# Designing a minibinder against coatomer subunit epsilon

Coatomer subunit epsilon is part of the COPI coat that forms transport vesicles at the Golgi, and the version targeted here came from land plants.

Target sequence: MRKGGAKIQEAFYIFQELCEKYTWTVPLMNGMAICYMHMGRYGEAETFLLEALNKDAKDAETISNLIVCDLHLGKPTARYMSQLKMSHPDHPLIQRSTTAESAFERAVQPFERA

The site was mostly helical. Target residues Val68, Leu71 and His72 lay on one helix, and another ran from Leu93 through Arg96, Ala100 and Phe104 to Phe111. A 63-residue minibinder rested its second and third helices on this surface.

Starting binder: PISREEARELGRKAIRDAGFTDNPELLEAFLDAIEEYWEENGSDEDAVLLAPDVFVELWRARR

Here is the predicted structure of the unmutated complex.
């Protein structure tokens, strides 16, 4: 099924048209950011995500997308991870973080006790 | 998708750029753990980038 690229471009134009006709909302900004991330344009995606966060600082989709975006940009994500963990502790990204924490604990244990 | 070797190298770069350990045995243990995490999460690029960031933050918190 080779619809991913064409579907992303089509979604991008639809979101762009909606933003031209209506007020930029948090769902629309996230939609644009997701399209930019699929294009590899993480800096542009971050701009939309930061604006969405300014409108709704607790939106889990915005926070999780911003974490993913900043990971690709090589920026620190700890603050956003803490925010997401406090507000949505069962989010899949938090579950992955918990798994990574367990891997860290196993790796460091011999060096702390030896 | 990110290969096993690419995941290990991304981890090495992140850990060294953070400057959080001079212990080569500990560094290798962290890189081995990153590879194990990669095995469990597959080639998901987002998940693979997450583990080194978590490791760096946890190490800093212990120091």
């Amino acid at each position: 099924m080779r619809k991913g690229g064409a579907k992303i471009q089509e979604a991008f134009y639809i979101f762009q048209e909606l933003c031209e006709k209506y007020t930029w909302t948090v769902p629309l900004m996230n939609g644009m950011a997701i399209c930019y991330m699929h294009m590899g344009r993480y800096g542009e995606a971050e701009t939309f995500l930061l604006e969405a966060l300014n409108k709704d600082a607790k939106d889990a989709e915005t926070i999780s997308n911003l974490i993913v975006c900043d990971l690709h940009l090589g920026k620190p994500t700890a603050r956003y991870m803490s925010q997401l963990k406090m507000s949505h502790p069962d989010h899949p990204l938090i579950q992955r973080s918990t798994t990574a924490e367990s891997a860290f604990e196993r790796a460091v244990q011999p060096f702390e006790r030896a | 998708p990110i290969s096993r070797e690419e995941a290990r190298e991304l981890g090495r770069k992140a850990i060294r750029d953070a400057g959080f350990t001079d212990n080569p045995e500990l560094l290798e243990a962290f890189l081995d753990a990153i590879e194990e995490y990669w095995e469990e999460n597959g080639s998901d690029e987002d998940a693979v980038l997450l583990a080194p960031d978590v490791f760096v933050e946890l190490w800093r918190a212990r120091r």

All structures and outcomes here were computational predictions, untested by experiment. Each mutant was built on and compared with the baseline, the best design up to that point.

## The face of helix 3

The first mutant put alanine in place of the binder's Glu45 and methionine in place of Phe55. Predicted affinity fell sharply, and the complex could not be modelled reliably. Glu45 had lain against the target's His72, and Phe55 against Ala100, Ala103 and Phe104. Losing either fit could have been responsible.

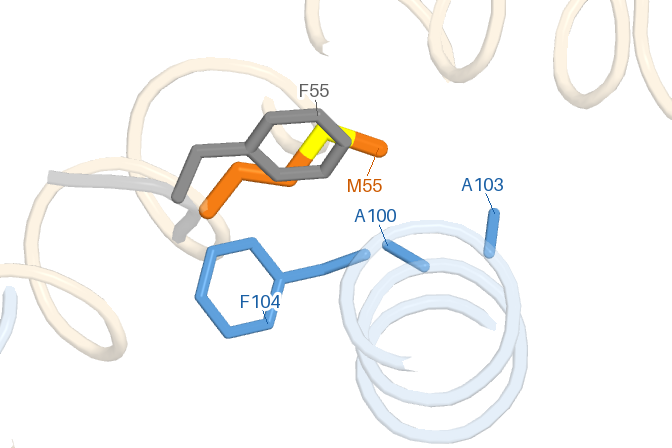
Methionine in place of Phe55 near target Ala100, Ala103 and Phe104, with the old side chain gray, the new one orange and target residues blue. Each close-up shows one of several predicted models, with close polar atoms joined by dashes; the text counts only contacts that most of the models share.

With asparagine in place of Val54 and serine in place of Leu58, predicted affinity again fell steeply, leaving no dependable binding arrangement. The valine had covered target Ser97, Ala100 and Glu101, and the leucine Glu101 and Phe104. Making both polar probably removed too much hydrophobic surface.

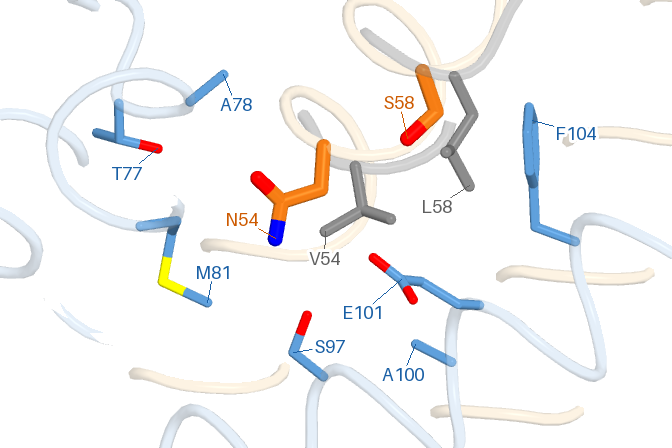
Asparagine in place of Val54 and serine in place of Leu58, with target residues including Ser97, Ala100, Glu101 and Phe104.

Phenylalanine in place of Leu49 made predicted affinity fall. The ring touched the same target residues as the leucine, Leu71 and His72, so the contacts gave no explanation. Its rigid bulk may have fitted less comfortably.

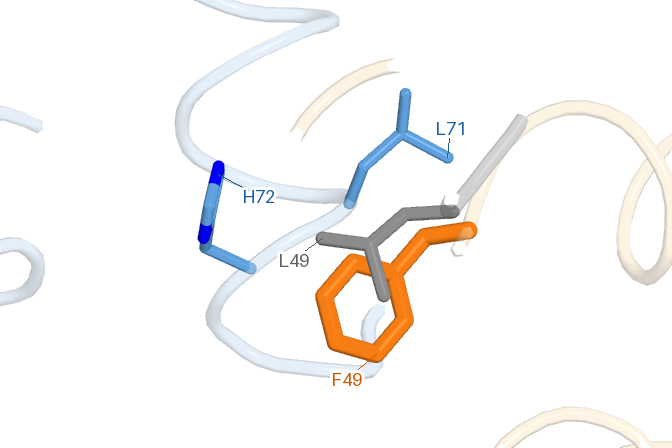
Phenylalanine in place of Leu49 beside target Leu71 and His72.

Isoleucine in place of Phe55 brought a large fall in predicted affinity, and the binder's position became uncertain. Hydrophobicity alone seemed insufficient here. The small target side chains of Ala100 and Ala103 presumably left room for a flat ring beside Phe104, a space that branched isoleucine would fill poorly.

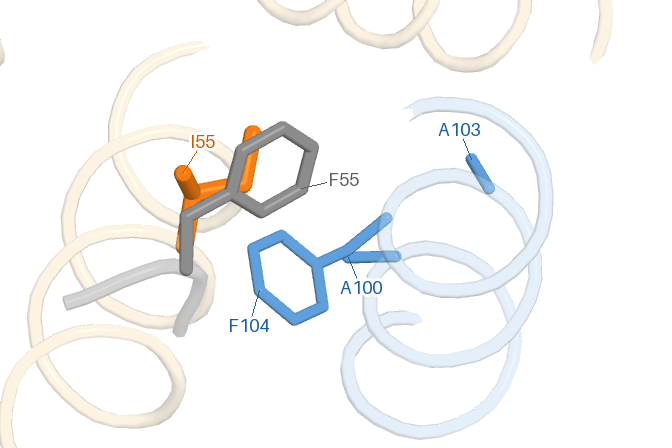
Isoleucine in place of Phe55 near target Ala100, Ala103 and Phe104.

## Helix 1 and the surface around target Arg96

Leucine went in place of Ile15, and predicted affinity rose. Neither side chain kept up contact with the target, and elsewhere Asp46, Ala47 and Leu50 lost touch with target Val68, Arg96 and Ser97, respectively. The contacts did not explain the gain, though leucine generally suits a helix better than isoleucine. This mutant became the baseline.

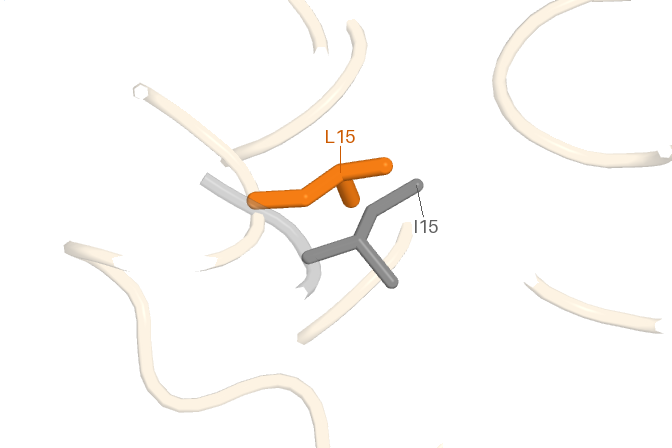
Leucine in place of Ile15, with no target residue near enough to draw.

Tyrosine in place of Asn41, together with isoleucine in place of Leu58, sent predicted affinity far down. The asparagine had a backbone hydrogen bond with target Arg96, whereas the tyrosine leaned on Arg96 and Thr99. Ile58 still met Glu101 and Phe104. The lost bond or the altered branching might have been the cause.

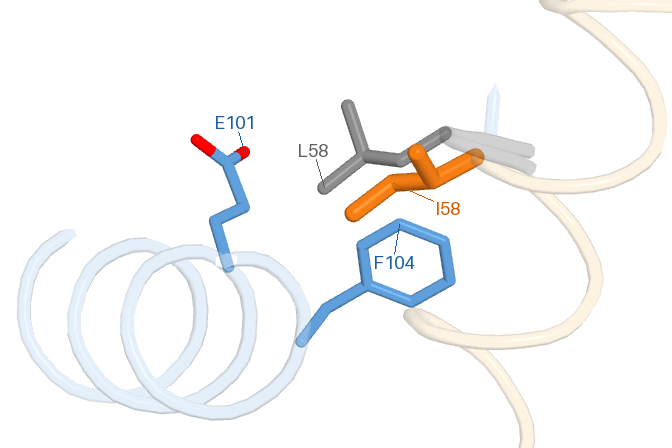
Isoleucine in place of Leu58 next to target Glu101 and Phe104.

Phenylalanine in place of Tyr37 left predicted affinity about level. Removing the hydroxyl ended a hydrogen bond to the backbone of target Arg96, but the ring stayed on Thr99 and Ala100, suggesting that the bond was dispensable. The baseline was retained.

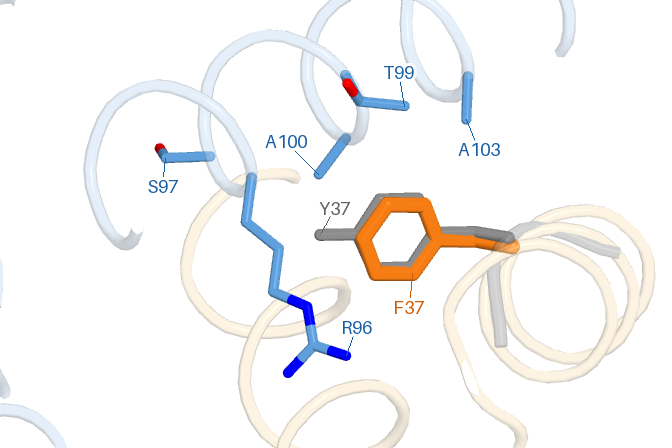
Phenylalanine in place of Tyr37 near target Arg96, Thr99 and Ala100.

When valine in place of Phe20 accompanied phenylalanine in place of Tyr37, predicted affinity hardly moved. Loop position 20 had no lasting target contact either way, while Phe37 rested on Arg96, Thr99 and Ala100. Gains elsewhere, such as Ala33 meeting target Ala103, may have offset the loss of Glu45's and Asp46's contacts with His72. This pair was set aside too.

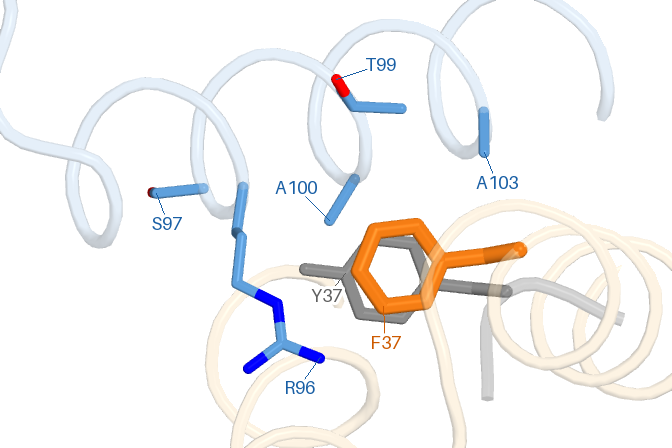
Phenylalanine in place of Tyr37, with target Arg96, Ser97, Thr99, Ala100 and Ala103.

The next mutant combined phenylalanine in place of Tyr37 with glutamine in place of Ser43. Predicted affinity rose, and both changes entered the baseline. Phe37 covered target Arg96, Thr99 and Ala100, and Asn41 traded its backbone bond with Arg96 for a different hydrogen bond and close packing. Since Phe37 alone had been neutral, the glutamine seemed to make the difference. Like the serine, it had no persistent target contact, so it perhaps worked by adjusting the loop.

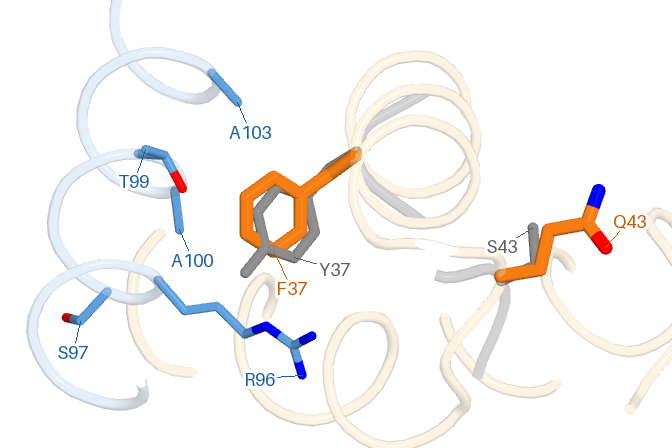
Phenylalanine in place of Tyr37 and glutamine in place of Ser43, with target residues including Arg96, Thr99 and Ala100.

## Helix 2 and the start of helix 3

Predicted affinity fell with aspartate in place of Phe37. The short acid hydrogen-bonded to target Thr99 but gave up the ring's packing on Arg96, Thr99 and Ala100. Asn41 also let go of Arg96, and Glu45 of His72. A polar bond was apparently poor compensation for that coverage.

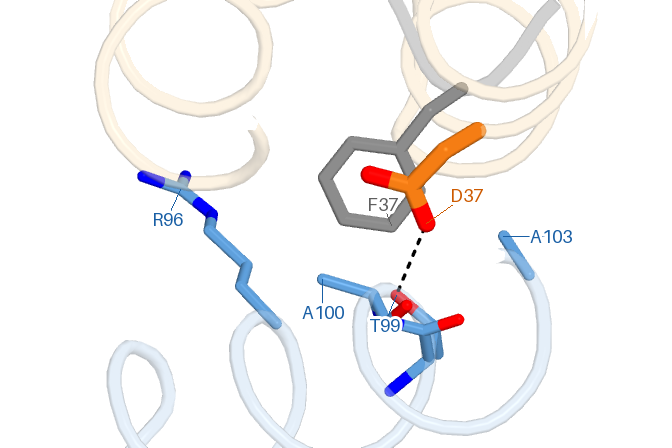
Aspartate in place of Phe37 near target Arg96, Thr99 and Ala100.

Leucine in place of Ala29 and glutamate in place of Phe37 together produced a steep fall in predicted affinity, with no trustworthy model of the complex. Ala29 had touched target Phe111, and Phe37 the patch around Thr99. The aspartate result cast suspicion on the new charge, but this mutant could not separate the changes.

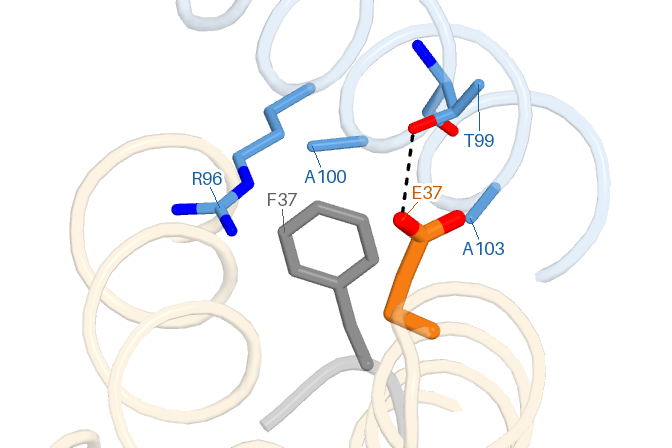
Glutamate in place of Phe37, with target Arg96, Thr99, Ala100 and Ala103.

With proline in place of Glu45 and lysine in place of Asp46, predicted affinity fell heavily and the binder found no convincing placement. Both acids had engaged target His72, Glu45 by packing and Asp46 by a hydrogen bond. Proline may have constrained the start of helix 3, and lysine brought positive charge toward His72 and Arg96.

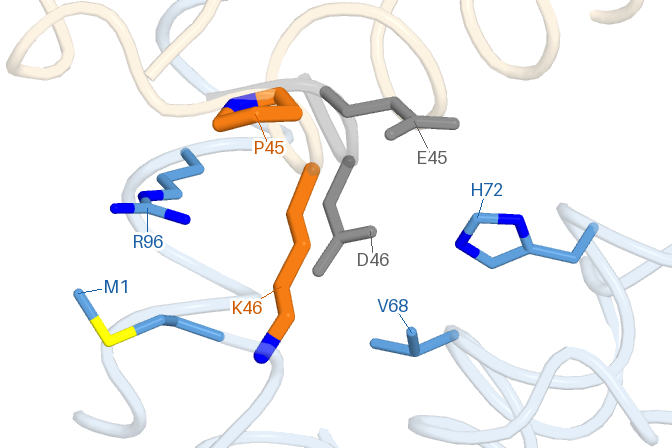
Proline in place of Glu45 and lysine in place of Asp46 near target Val68, His72 and Arg96.

On its own, leucine in place of Ala29 left predicted affinity essentially unchanged and was not kept. It met target Phe111 as alanine had. Trp59 shifted from target Val108 to Phe111, and Phe30 lost Ala107, so packing seemed merely redistributed. This pointed to the glutamate as the main problem in the earlier pairing.

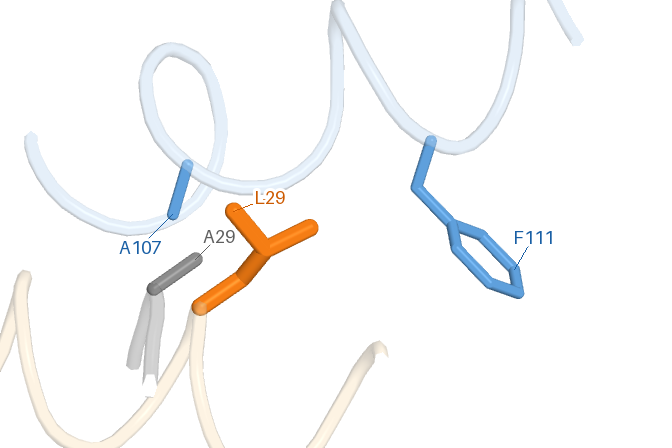
Leucine in place of Ala29 beside target Ala107 and Phe111.

Asparagine in place of Phe37 caused a fall in predicted affinity. Like aspartate, it swapped the ring's packing for a hydrogen bond to target Thr99, and new contacts from Ala33 to Ala103 and Phe55 to Ala100 did not make up for it. As asparagine is uncharged, the missing ring was the likelier common cause.

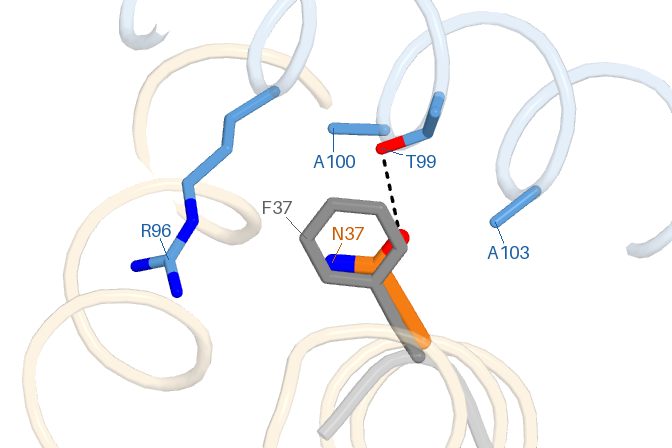
Asparagine in place of Phe37 near target Arg96, Thr99 and Ala100.

## Helix 3 and the loops

For lysine in place of Phe55, the fall in predicted affinity was large, and no reliable complex emerged. The baseline's ring had sat against target Ala103 and Phe104. Lysine offered a flexible, charged chain to that nonpolar patch and, like methionine and isoleucine, probably could not reproduce the ring's fit.

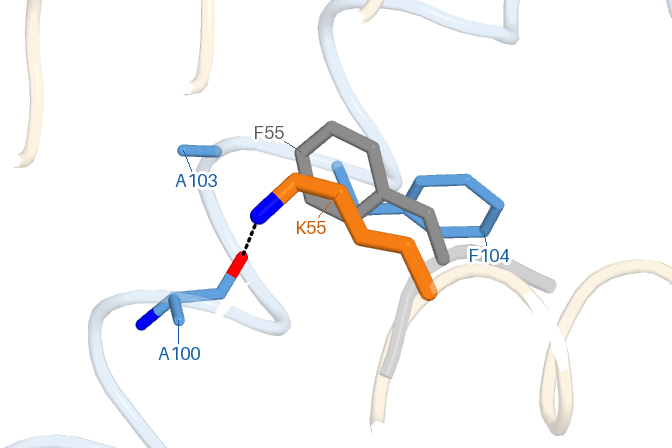
Lysine in place of Phe55, with target Ala100, Ala103 and Phe104.

Serine went in place of Glu45 and glutamine in place of Asp46, and predicted affinity fell. Ser45 only grazed target His72, while Gln46 hydrogen-bonded to Arg96 instead of His72. Asn41 reverted to its backbone bond with Arg96. The looser hold on His72 may have mattered, although neither change was tested alone.

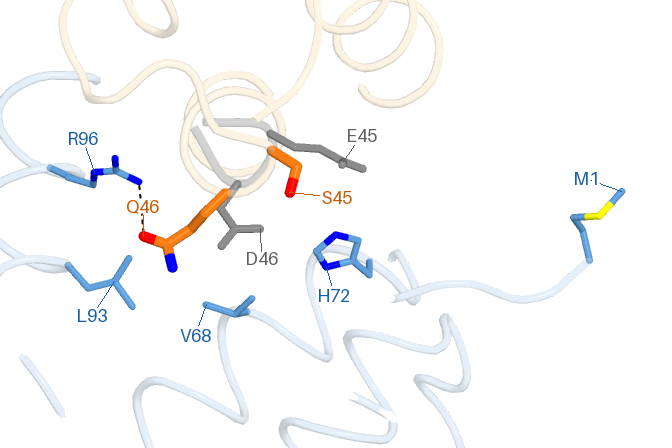
Serine in place of Glu45 and glutamine in place of Asp46, with target residues including His72 and Arg96.

Valine in place of Phe20 was paired with alanine in place of Pro52. Predicted affinity rose, and both were carried forward. Neither position held steady contact with the target, before or after. Elsewhere, Leu26 reached target Val108, Leu50 reached Leu93 and Val54 reached Ser97, while Asn41's contacts and Asp44's salt bridge with Arg96 disappeared. Removing a proline may have let helix 3 settle better, but alanine was never tried by itself.

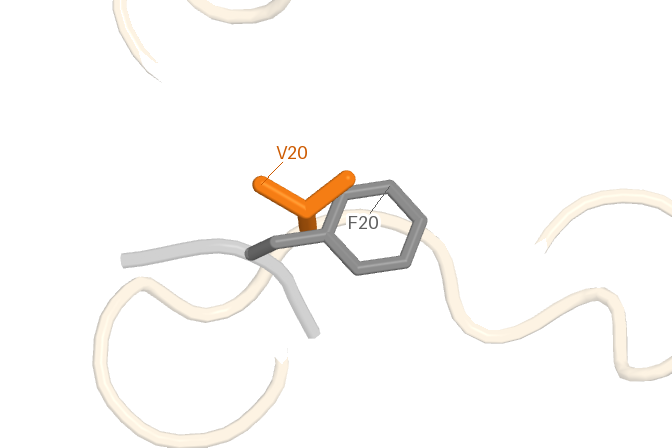
Valine in place of Phe20, with no target residue within drawing range.

## What the target wants

That mutant was the best design overall. It differed from the start by Leu15, Val20, Phe37, Gln43 and Ala52, its predicted affinity was far higher, and its interface was modelled with confidence.

Final binder: PISREEARELGRKALRDAGVTDNPELLEAFLDAIEEFWEENGQDEDAVLLAADVFVELWRARR

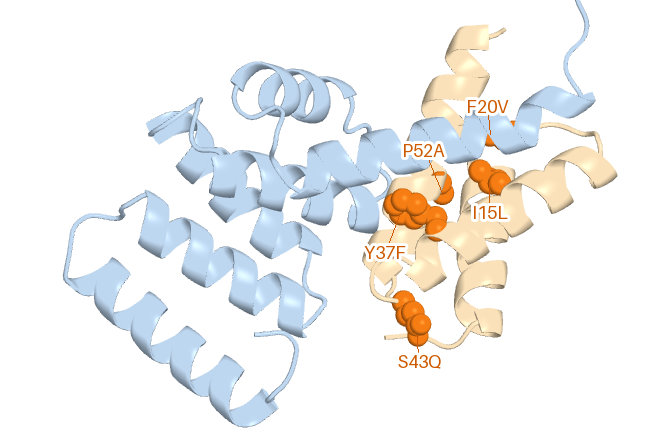
The final complex, with the target pale blue, the binder pale orange and side chains that differ from the start as orange spheres.

The predictions favored a broad hydrophobic face centered on target Phe104, which was surrounded by the binder's Phe30, Phe55, Leu58, Trp59 and Arg62. Position 55 did best as phenylalanine. Position 37 called for an aromatic ring over target Thr99 and Ala100, with the hydroxyl optional. Leucine was preferred to phenylalanine at 49, and paired changes supported keeping Val54 and Leu58. Position 29, beside target Phe111, accepted alanine or leucine.

Polar contacts bordered this face. The predictions favored retaining the Glu45 and Asp46 pair, with the aspartate bonded to target His72. Arg62 formed salt bridges with target Glu105 and Glu112, Asp44 formed one with Arg2, and Asp53 hydrogen-bonded to Thr77, though none of those three binder residues was varied.

The changes to avoid, by these predictions, were removing the ring at 55, putting short polar or acidic side chains at 37, and making 54 and 58 polar together. Every rise in predicted affinity involved a position without steady target contact, so the favored approach was to preserve the contact face and refine the helices and loops supporting it.